# Reading a minibinder's interface with a fungal Sm protein

The target is an Sm domain-containing protein from Fungi incertae sedis.

Target sequence: MGITDISKVNLLRSYLNFKARIEISDGRIFIGTFVCIDKQKNIILAQAEEHRQDEQRLVGLVMIPGIHLVKVETEDLDLYT

Starting minibinder sequence: NSEKEVSVKEFVKIFKEELKKNKDEGLIVVIEVEKGKVRVQLDSYKSEITYKIKESGDKELIRKVLKAMAEFNEN

Predicted starting complex, target first:
């Protein structure tokens, strides 16, 4: 049930414009509006916050390759655990 | 310094080259907008490079970045 499954990519598109919290492999956490996912596993968040351990900044858009995803949470359900 | 200033057109060329270099590991792309001023950060496994975008506002940049990524991933 990984994010790389094409059918799961299509399911994720139904959650466009929901808030998402994404943890990536380098320990950063991004919180923003889920704008897009493509069939090559890239996730795009808009109006996002980037959190490094004890630092944070507001960013307009972030694109995250799927191979870096550790945890993806949306307002309605966890897509990764 | 860590911030080169480039046009949207120039950045898209750089972005496509960086996608090719980082095909296996991918790139994390962070676009920051503050009062119309746009900066784009490209994170690879080796480096973190930030570009300042000459044009104000981020709509053309985002559209072209999304298009470039989609085209790269289809081929």
């Amino acid at each position: 049930m990984g994010i790389t499954d094409i059918s799961k990519v299509n399911l994720l598109r139904s959650y466009l414009n929901f808030k998402a919290r994404i943890e990536i492999s380098d320990g950063r956490i991004f919180i923003g509006t889920f704008v897009c996912i493509d069939k090559q596993k890239n996730i795009i968040l808009a109006q996002a916050e980037e959190h490094r351990q004890d630092e944070q900044r507001l960013v307009g858009l972030v694109m995250i390759p799927g191979i870096h995803l550790v945890k993806v949470e949306t307002e309605d359900l966890d897509l990764y655990t | 310094n860590s911030e080169k200033e480039v046009s949207v057109k120039e950045f898209v060329k750089i972005f496509k080259e960086e996608l090719k270099k980082n095909k296996d590991e991918g790139l994390i792309v962070v676009i920051e907008v503050e009062k119309g001023k746009v900066r784009v950060q490209l994170d690879s496994y080796k480096s973190e490079i930030t570009y300042k975008i000459k044009e104000s506002g981020d709509k053309e940049l985002i559209r072209k970045v999304l298009k470039a990524m989609a085209e790269f991933n289809e081929n």

All structures and binding effects here are model predictions, so experiments might show something different.

## The binder's strands and flanking positions

The first mutant is V30D, and predicted binding suffers relative to the starting design. Neither version settles into a reliable position on the target, so there are no contacts to compare. Binder Val30 lies in the first strand, where branched, nonpolar valine is well suited. Aspartate is charged and a poor strand former, which may explain the loss. The starting design remains the running best.

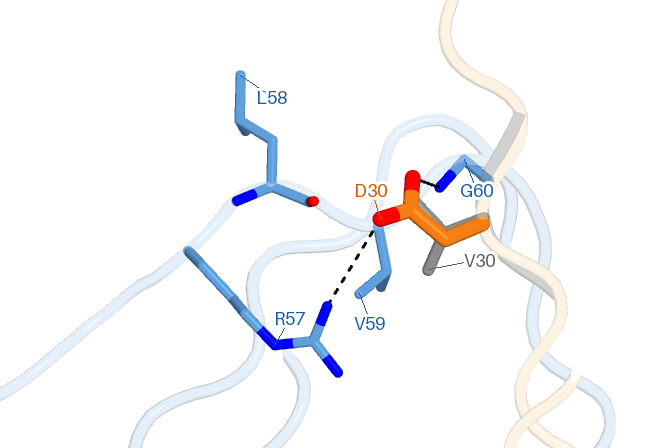
V30D near target Arg57, Leu58, Val59 and Gly60, with the old binder laid onto the new pose, the old side chain in gray, the new in orange and target residues in blue. In every panel, a dashed line is a polar contact in that particular model; the description keeps to bonds found in a majority of the models.

After I28M/E74K, computed binding to the target is about unchanged. Methionine keeps binder position 28 in the first strand hydrophobic, while lysine reverses a charge near the C-terminus. The docking stays uncertain, and neither substitution is kept.

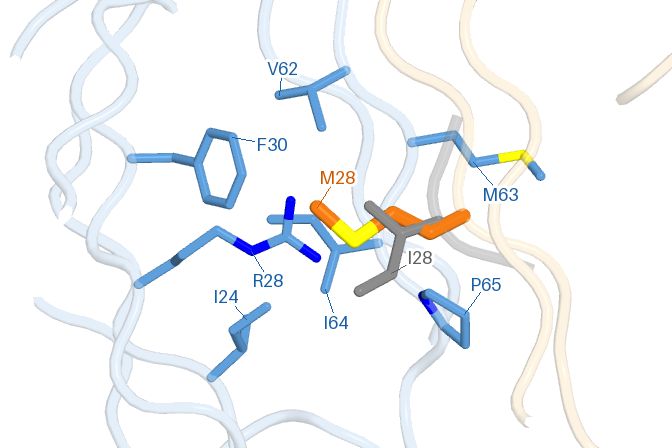
I28M among target Ile24, Arg28, Phe30, Val62 and Ile64.

The bottom line on Y45N is that binding is predicted to be essentially unaffected. A small amide replaces an aromatic ring in a binder loop. Tyr45 has no dependable placement to compare against, and Asn45 forms no lasting contact with the target. Tyrosine stays.

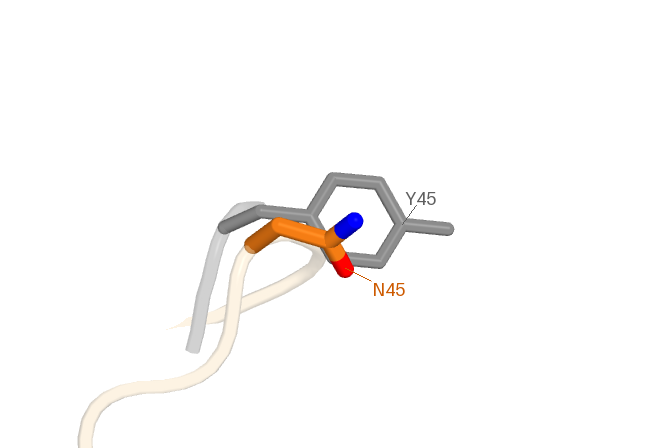
Y45N, with no target residue close enough to be drawn.

The call for I28N/V29M is that modelled binding is down. These neighbours in the binder's first strand both lose their beta-branched side chains, and position 28 also turns polar. A less stable strand is a plausible cause, but without a trustworthy pose or separate mutants we cannot blame either substitution. The pair is dropped.

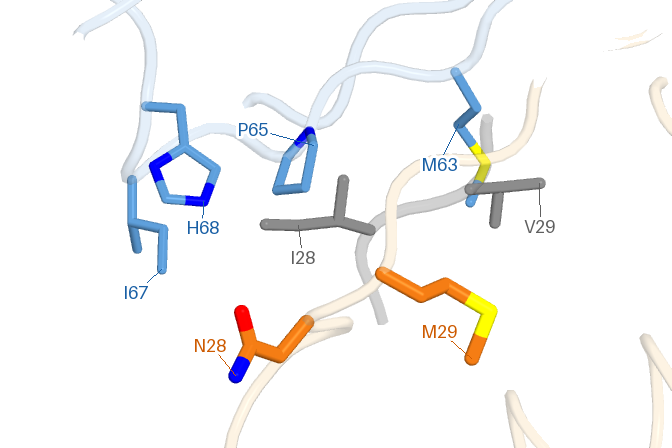
I28N/V29M near target Met63, Pro65, Ile67 and His68, with the old binder laid onto the new pose.

In the E48D variant, predicted recognition of the target is poorer. Binder position 48, in the third strand, keeps its negative charge but holds it on a shorter side chain. Reach or strand preference could matter, though the unsettled complex offers no contacts to test either idea. Glutamate is retained.

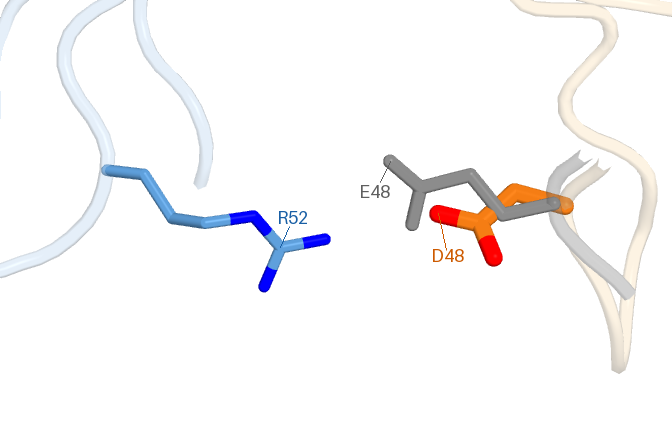
E48D near target Arg52.

With E32T/V65M, expected binding is largely unaffected. Threonine removes a charge from the binder's first strand, and methionine puts a longer nonpolar side chain in its second helix. The binder still has no well-defined position, and the running best stands.

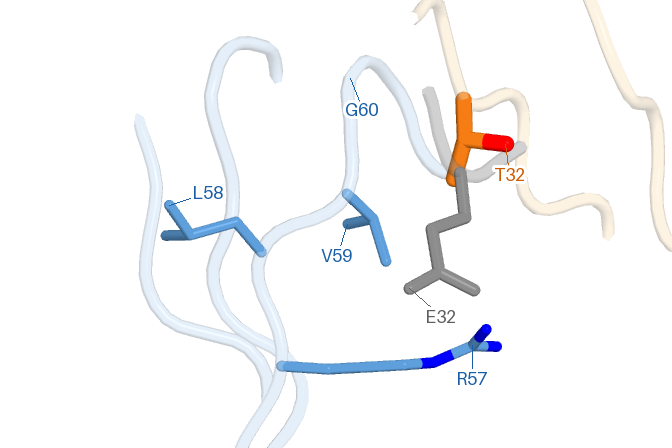
E32T near target Arg57, Leu58, Val59 and Gly60.

Predicted binding after I28H/E48K is reduced. The binder gains a polar ring at hydrophobic position 28 and a reversed charge at 48. Both positions have already featured in unfavorable mutants, so either could be responsible, and no reliable contacts distinguish them. Both substitutions are discarded.

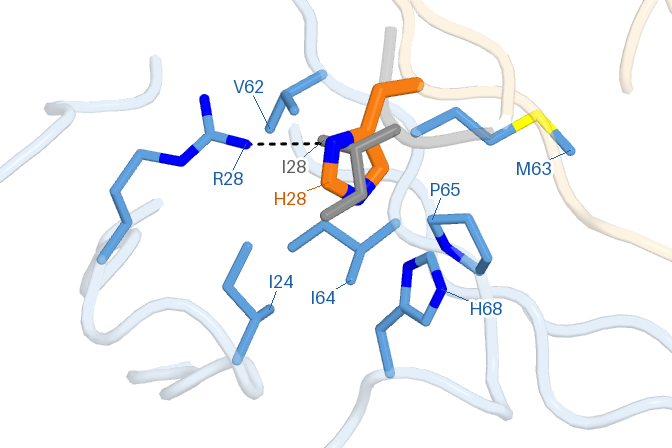
I28H near target Ile24, Arg28, Val62, Ile64 and His68.

For D24S/V29A, the computed result is poorer binding. Serine removes a charge from a binder loop, while alanine trims a first-strand side chain to a methyl group. This is another loss involving Val29, but again it has a companion substitution and an uncertain pose. The starting sequence is kept.

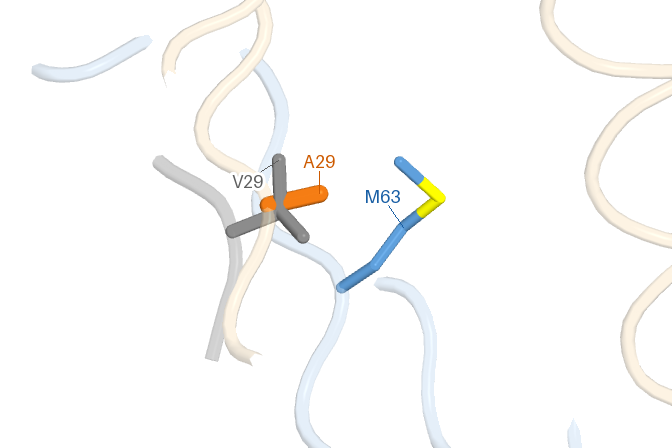
V29A beside target Met63.

## The end of the binder's second helix

The prediction for N73Q/N75Q is that binding is flat. Each amide side chain grows by one methylene, at binder position 73 in the second helix and at the terminal position 75. Neither has a dependable placement against the target before or after, and the pair is not adopted.

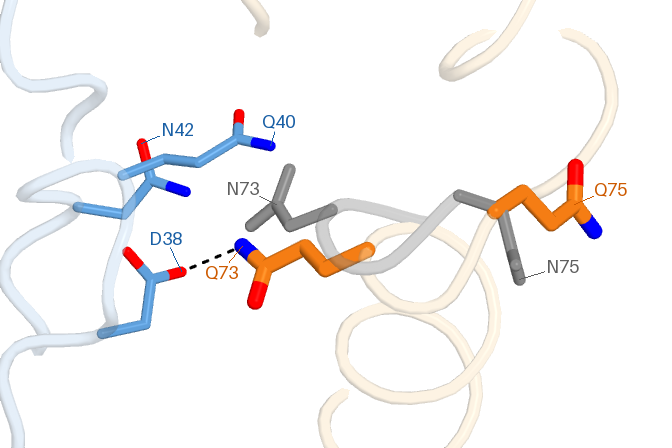
N73Q/N75Q near target Asp38, Gln40 and Asn42.

In the N73A variant, modelled recognition is poorer. Alanine generally suits a helix, but its side chain cannot form hydrogen bonds. Losing the amide may therefore matter, although the docking is too uncertain to identify a partner. The starting design is still the running best.

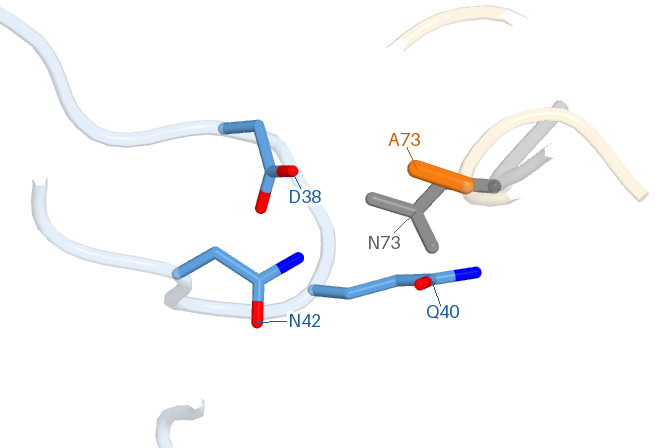
N73A near target Asp38, Gln40 and Asn42.

## Binder positions 26 and 43

On the matter of G26A/D43S, predicted binding improves greatly, and a previously uncertain complex now has a defined interface. In the loop before the binder's first strand, Ala26 rests against target Ile24, Asp26 and His68, and its backbone hydrogen-bonds to target Arg28. In the second strand, binder Ser43 bonds to the same arginine through both backbone and side chain.

Alanine restricts a loop that glycine leaves flexible, and it adds a small packing surface. Serine offers a compact hydroxyl and removes a negative charge from a region that includes target Asp26. Either effect could help, but the substitutions arrive together, so neither earns the credit alone. Both enter the new running best.

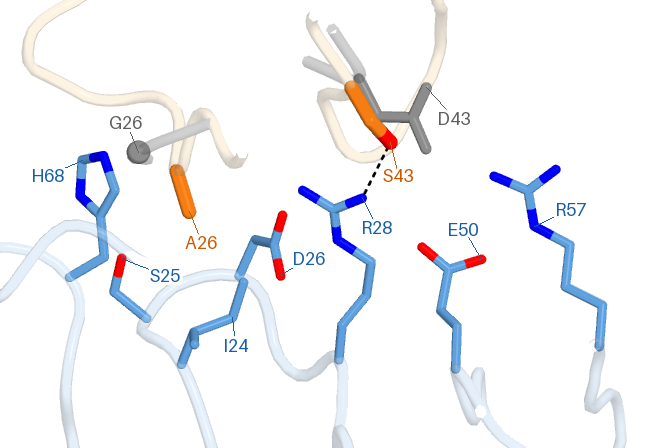
G26A/D43S with target Ile24, Asp26, Arg28 and His68, with the old binder laid onto the new pose.

## In and around the second helix

After F72L/N73Y, computed binding is about the same as that of the running best. Binder position 72 has no persistent target contact as either phenylalanine or leucine. At 73, asparagine lies against target Gln40, whereas the larger tyrosine meets target Pro65 and Ile67.

Elsewhere, binder Ile28 gains contact with target Ile24 as Ala26 loses it, and the backbone of binder Ser44 gains a hydrogen bond to target Arg52. This looks like an exchange of contacts with little net benefit. The pair is not carried forward.

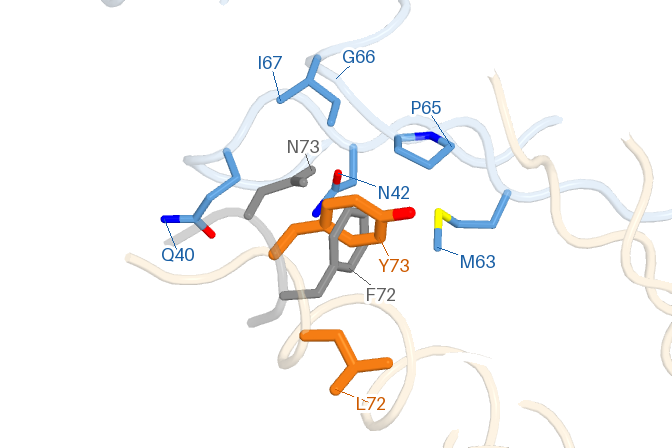
F72L/N73Y near target Gln40, Asn42, Pro65 and Ile67.

The bottom line on N73Q is improved predicted binding. Binder Gln73 gives up asparagine's contact with target Gln40, hydrogen-bonds to target Asn42 and leans on target Ile67. More of the helix engages too: binder Ile62 and Val65 now touch target Met63, and binder Met69 reaches target Asn42. A backbone hydrogen bond from binder Leu27 to target His68 is lost.

Glutamine's extra length plausibly lets it pack while placing its amide against a polar partner, a combination that tyrosine does not achieve. The same substitution made no clear difference alongside N75Q in the starting design, so its value may depend on an already settled pose. N73Q joins the running best.

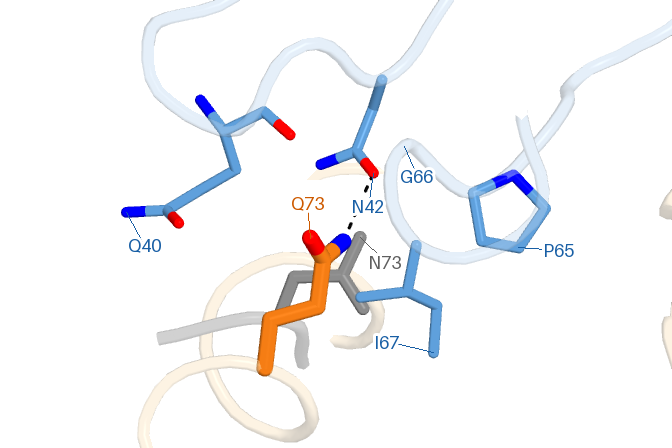
N73Q near target Gln40, Asn42, Pro65 and Ile67.

The call for G57D is that expected binding is up. Binder position 57 sits in a loop and makes no sustained contact with the target as either residue, so the contacts do not explain the gain. Aspartate might steady the loop leading into the second helix, but that is conjecture. G57D is carried forward with G26A/D43S/N73Q.

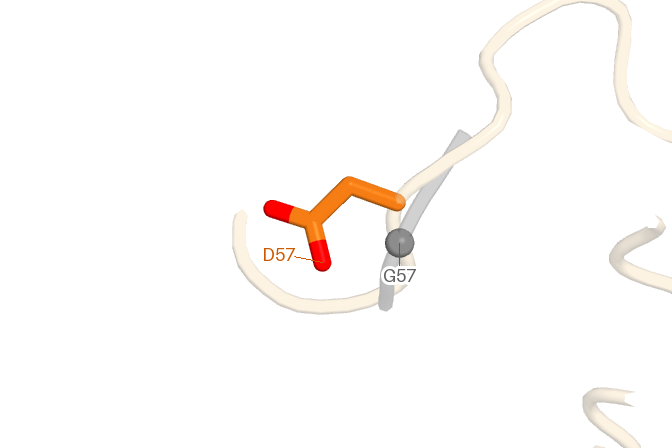
G57D, with no target residue near enough to be shown.

## The binder's face toward target Asp26 and Met63

In the Y45N variant, now built on this running best, predicted recognition is roughly intact. Binder Tyr45 lies against target Asp26 and Arg28, with a backbone hydrogen bond to target Arg52. Asn45 loses the Arg28 contact but still touches Asp26, and it hydrogen-bonds to the Asp26 backbone and to Arg52. The new polar interactions seem to offset the lost ring. With no clear gain, tyrosine stays.

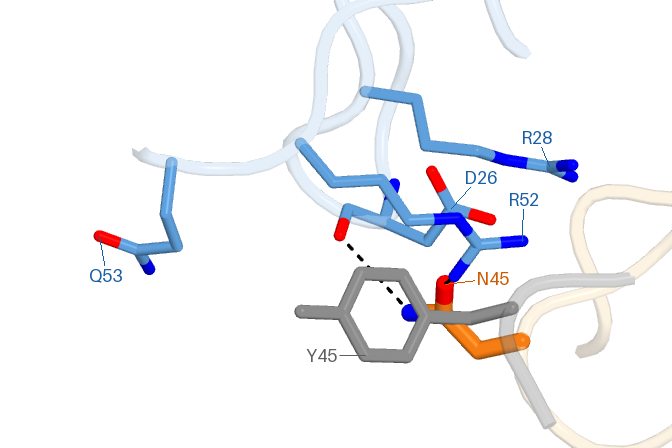
Y45N near target Asp26, Arg28, Arg52 and Gln53.

With V29Y, modelled binding suffers severely. Both valine and tyrosine at binder position 29 pair backbone to backbone with target Met63 and pack against it, so the contacts alone do not account for the drop. A large ring may crowd a site where the binder's strand and helix converge on that methionine. The earlier losses involving methionine and alanine here also fit a preference for valine's shape, although both came with other substitutions. Val29 is retained.

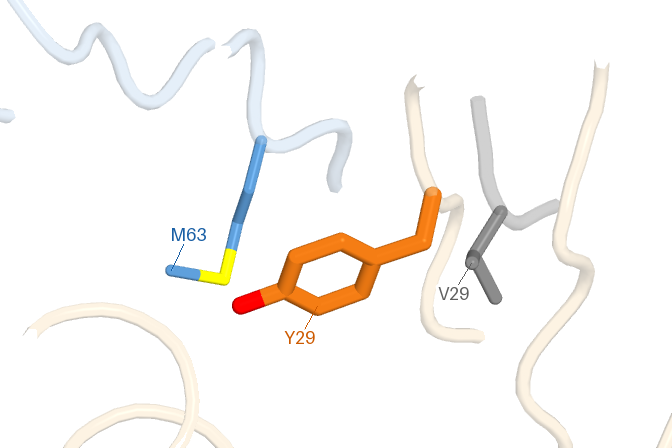
V29Y beside target Met63.

Predicted binding after M69V is sharply reduced. From the binder's second helix, Met69 spans target Asn42, Met63, Ile64 and Pro65. Valine keeps the other contacts but no longer reaches Ile64, and a new contact between binder Ile62 and target Leu61 does not compensate. The shorter side chain probably fills this site less well, and its beta branch is less suited to a helix. Methionine stays.

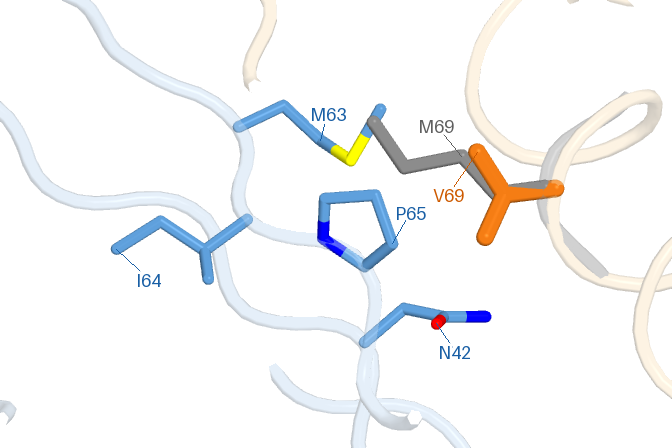
M69V among target Asn42, Met63, Ile64 and Pro65.

For K23S/A26Y, the computed result is far poorer binding. In the running best, binder Lys23 only grazes target His68, while Ala26 nestles against target Asp26 and His68 and bonds to Arg28 through its backbone. With both loop residues replaced, the binder no longer docks reliably. Crowding by tyrosine is the likelier cause given how little Lys23 touches, but no mutant separates the two. The pair is rejected.

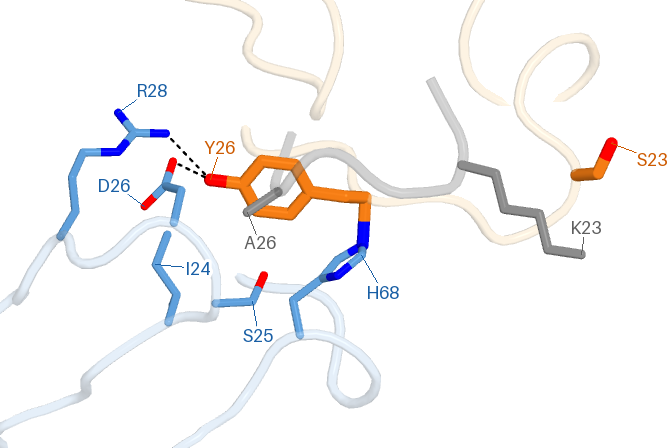
K23S/A26Y near target Ile24, Asp26, Arg28 and His68.

## What this target wants from a binder

The best design overall carries G26A/D43S/G57D/N73Q. It is predicted to bind far better than the starting design, with a well-defined interface.

Final sequence: NSEKEVSVKEFVKIFKEELKKNKDEALIVVIEVEKGKVRVQLSSYKSEITYKIKESDDKELIRKVLKAMAEFQEN

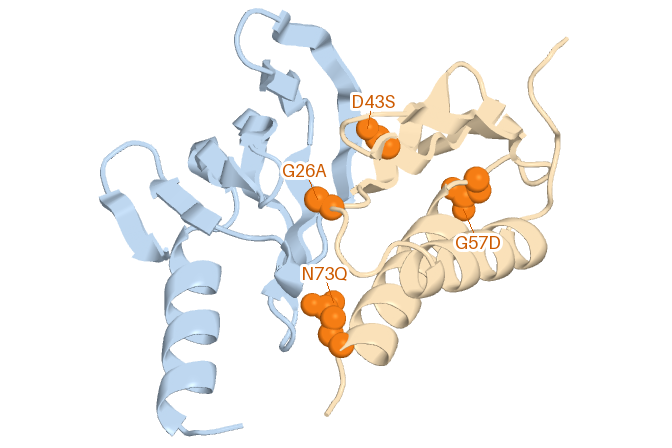
The whole final complex, with the target in pale blue, the binder in pale orange and side chains that differ from the start as orange spheres.

The predictions favor a binder strand that pairs with the target's own, joining the backbones of binder Val29 and Ile31 to target Met63 and Leu61. Branched, nonpolar side chains suit this strand: binder Ile28 meets target Ile24, Phe30, Val62 and Ile64, and binder Val30 meets target Val59. Aspartate at 30 and tyrosine at 29 are disfavored, as are the tested pairs with a polar residue at 28.

The binder's second helix covers target Met63 with Ile62, Val65, Leu66 and Met69. The models prefer long, flexible methionine to valine at 69. At 73 they favor glutamine, which both bonds to target Asn42 and packs against Ile67.

Around target Arg28, the favored combination is small residues, binder Ala26 with Ser43, and a bulky side chain at 26 looks risky. Binder position 45 accepts either tyrosine or asparagine. Glutamate appears suitable at binder position 48, where it forms salt bridges with target Arg52 and Arg57 despite the nearby negative charge of target Glu50. Away from the interface, the predictions also favor aspartate at binder position 57, for reasons the contacts leave open.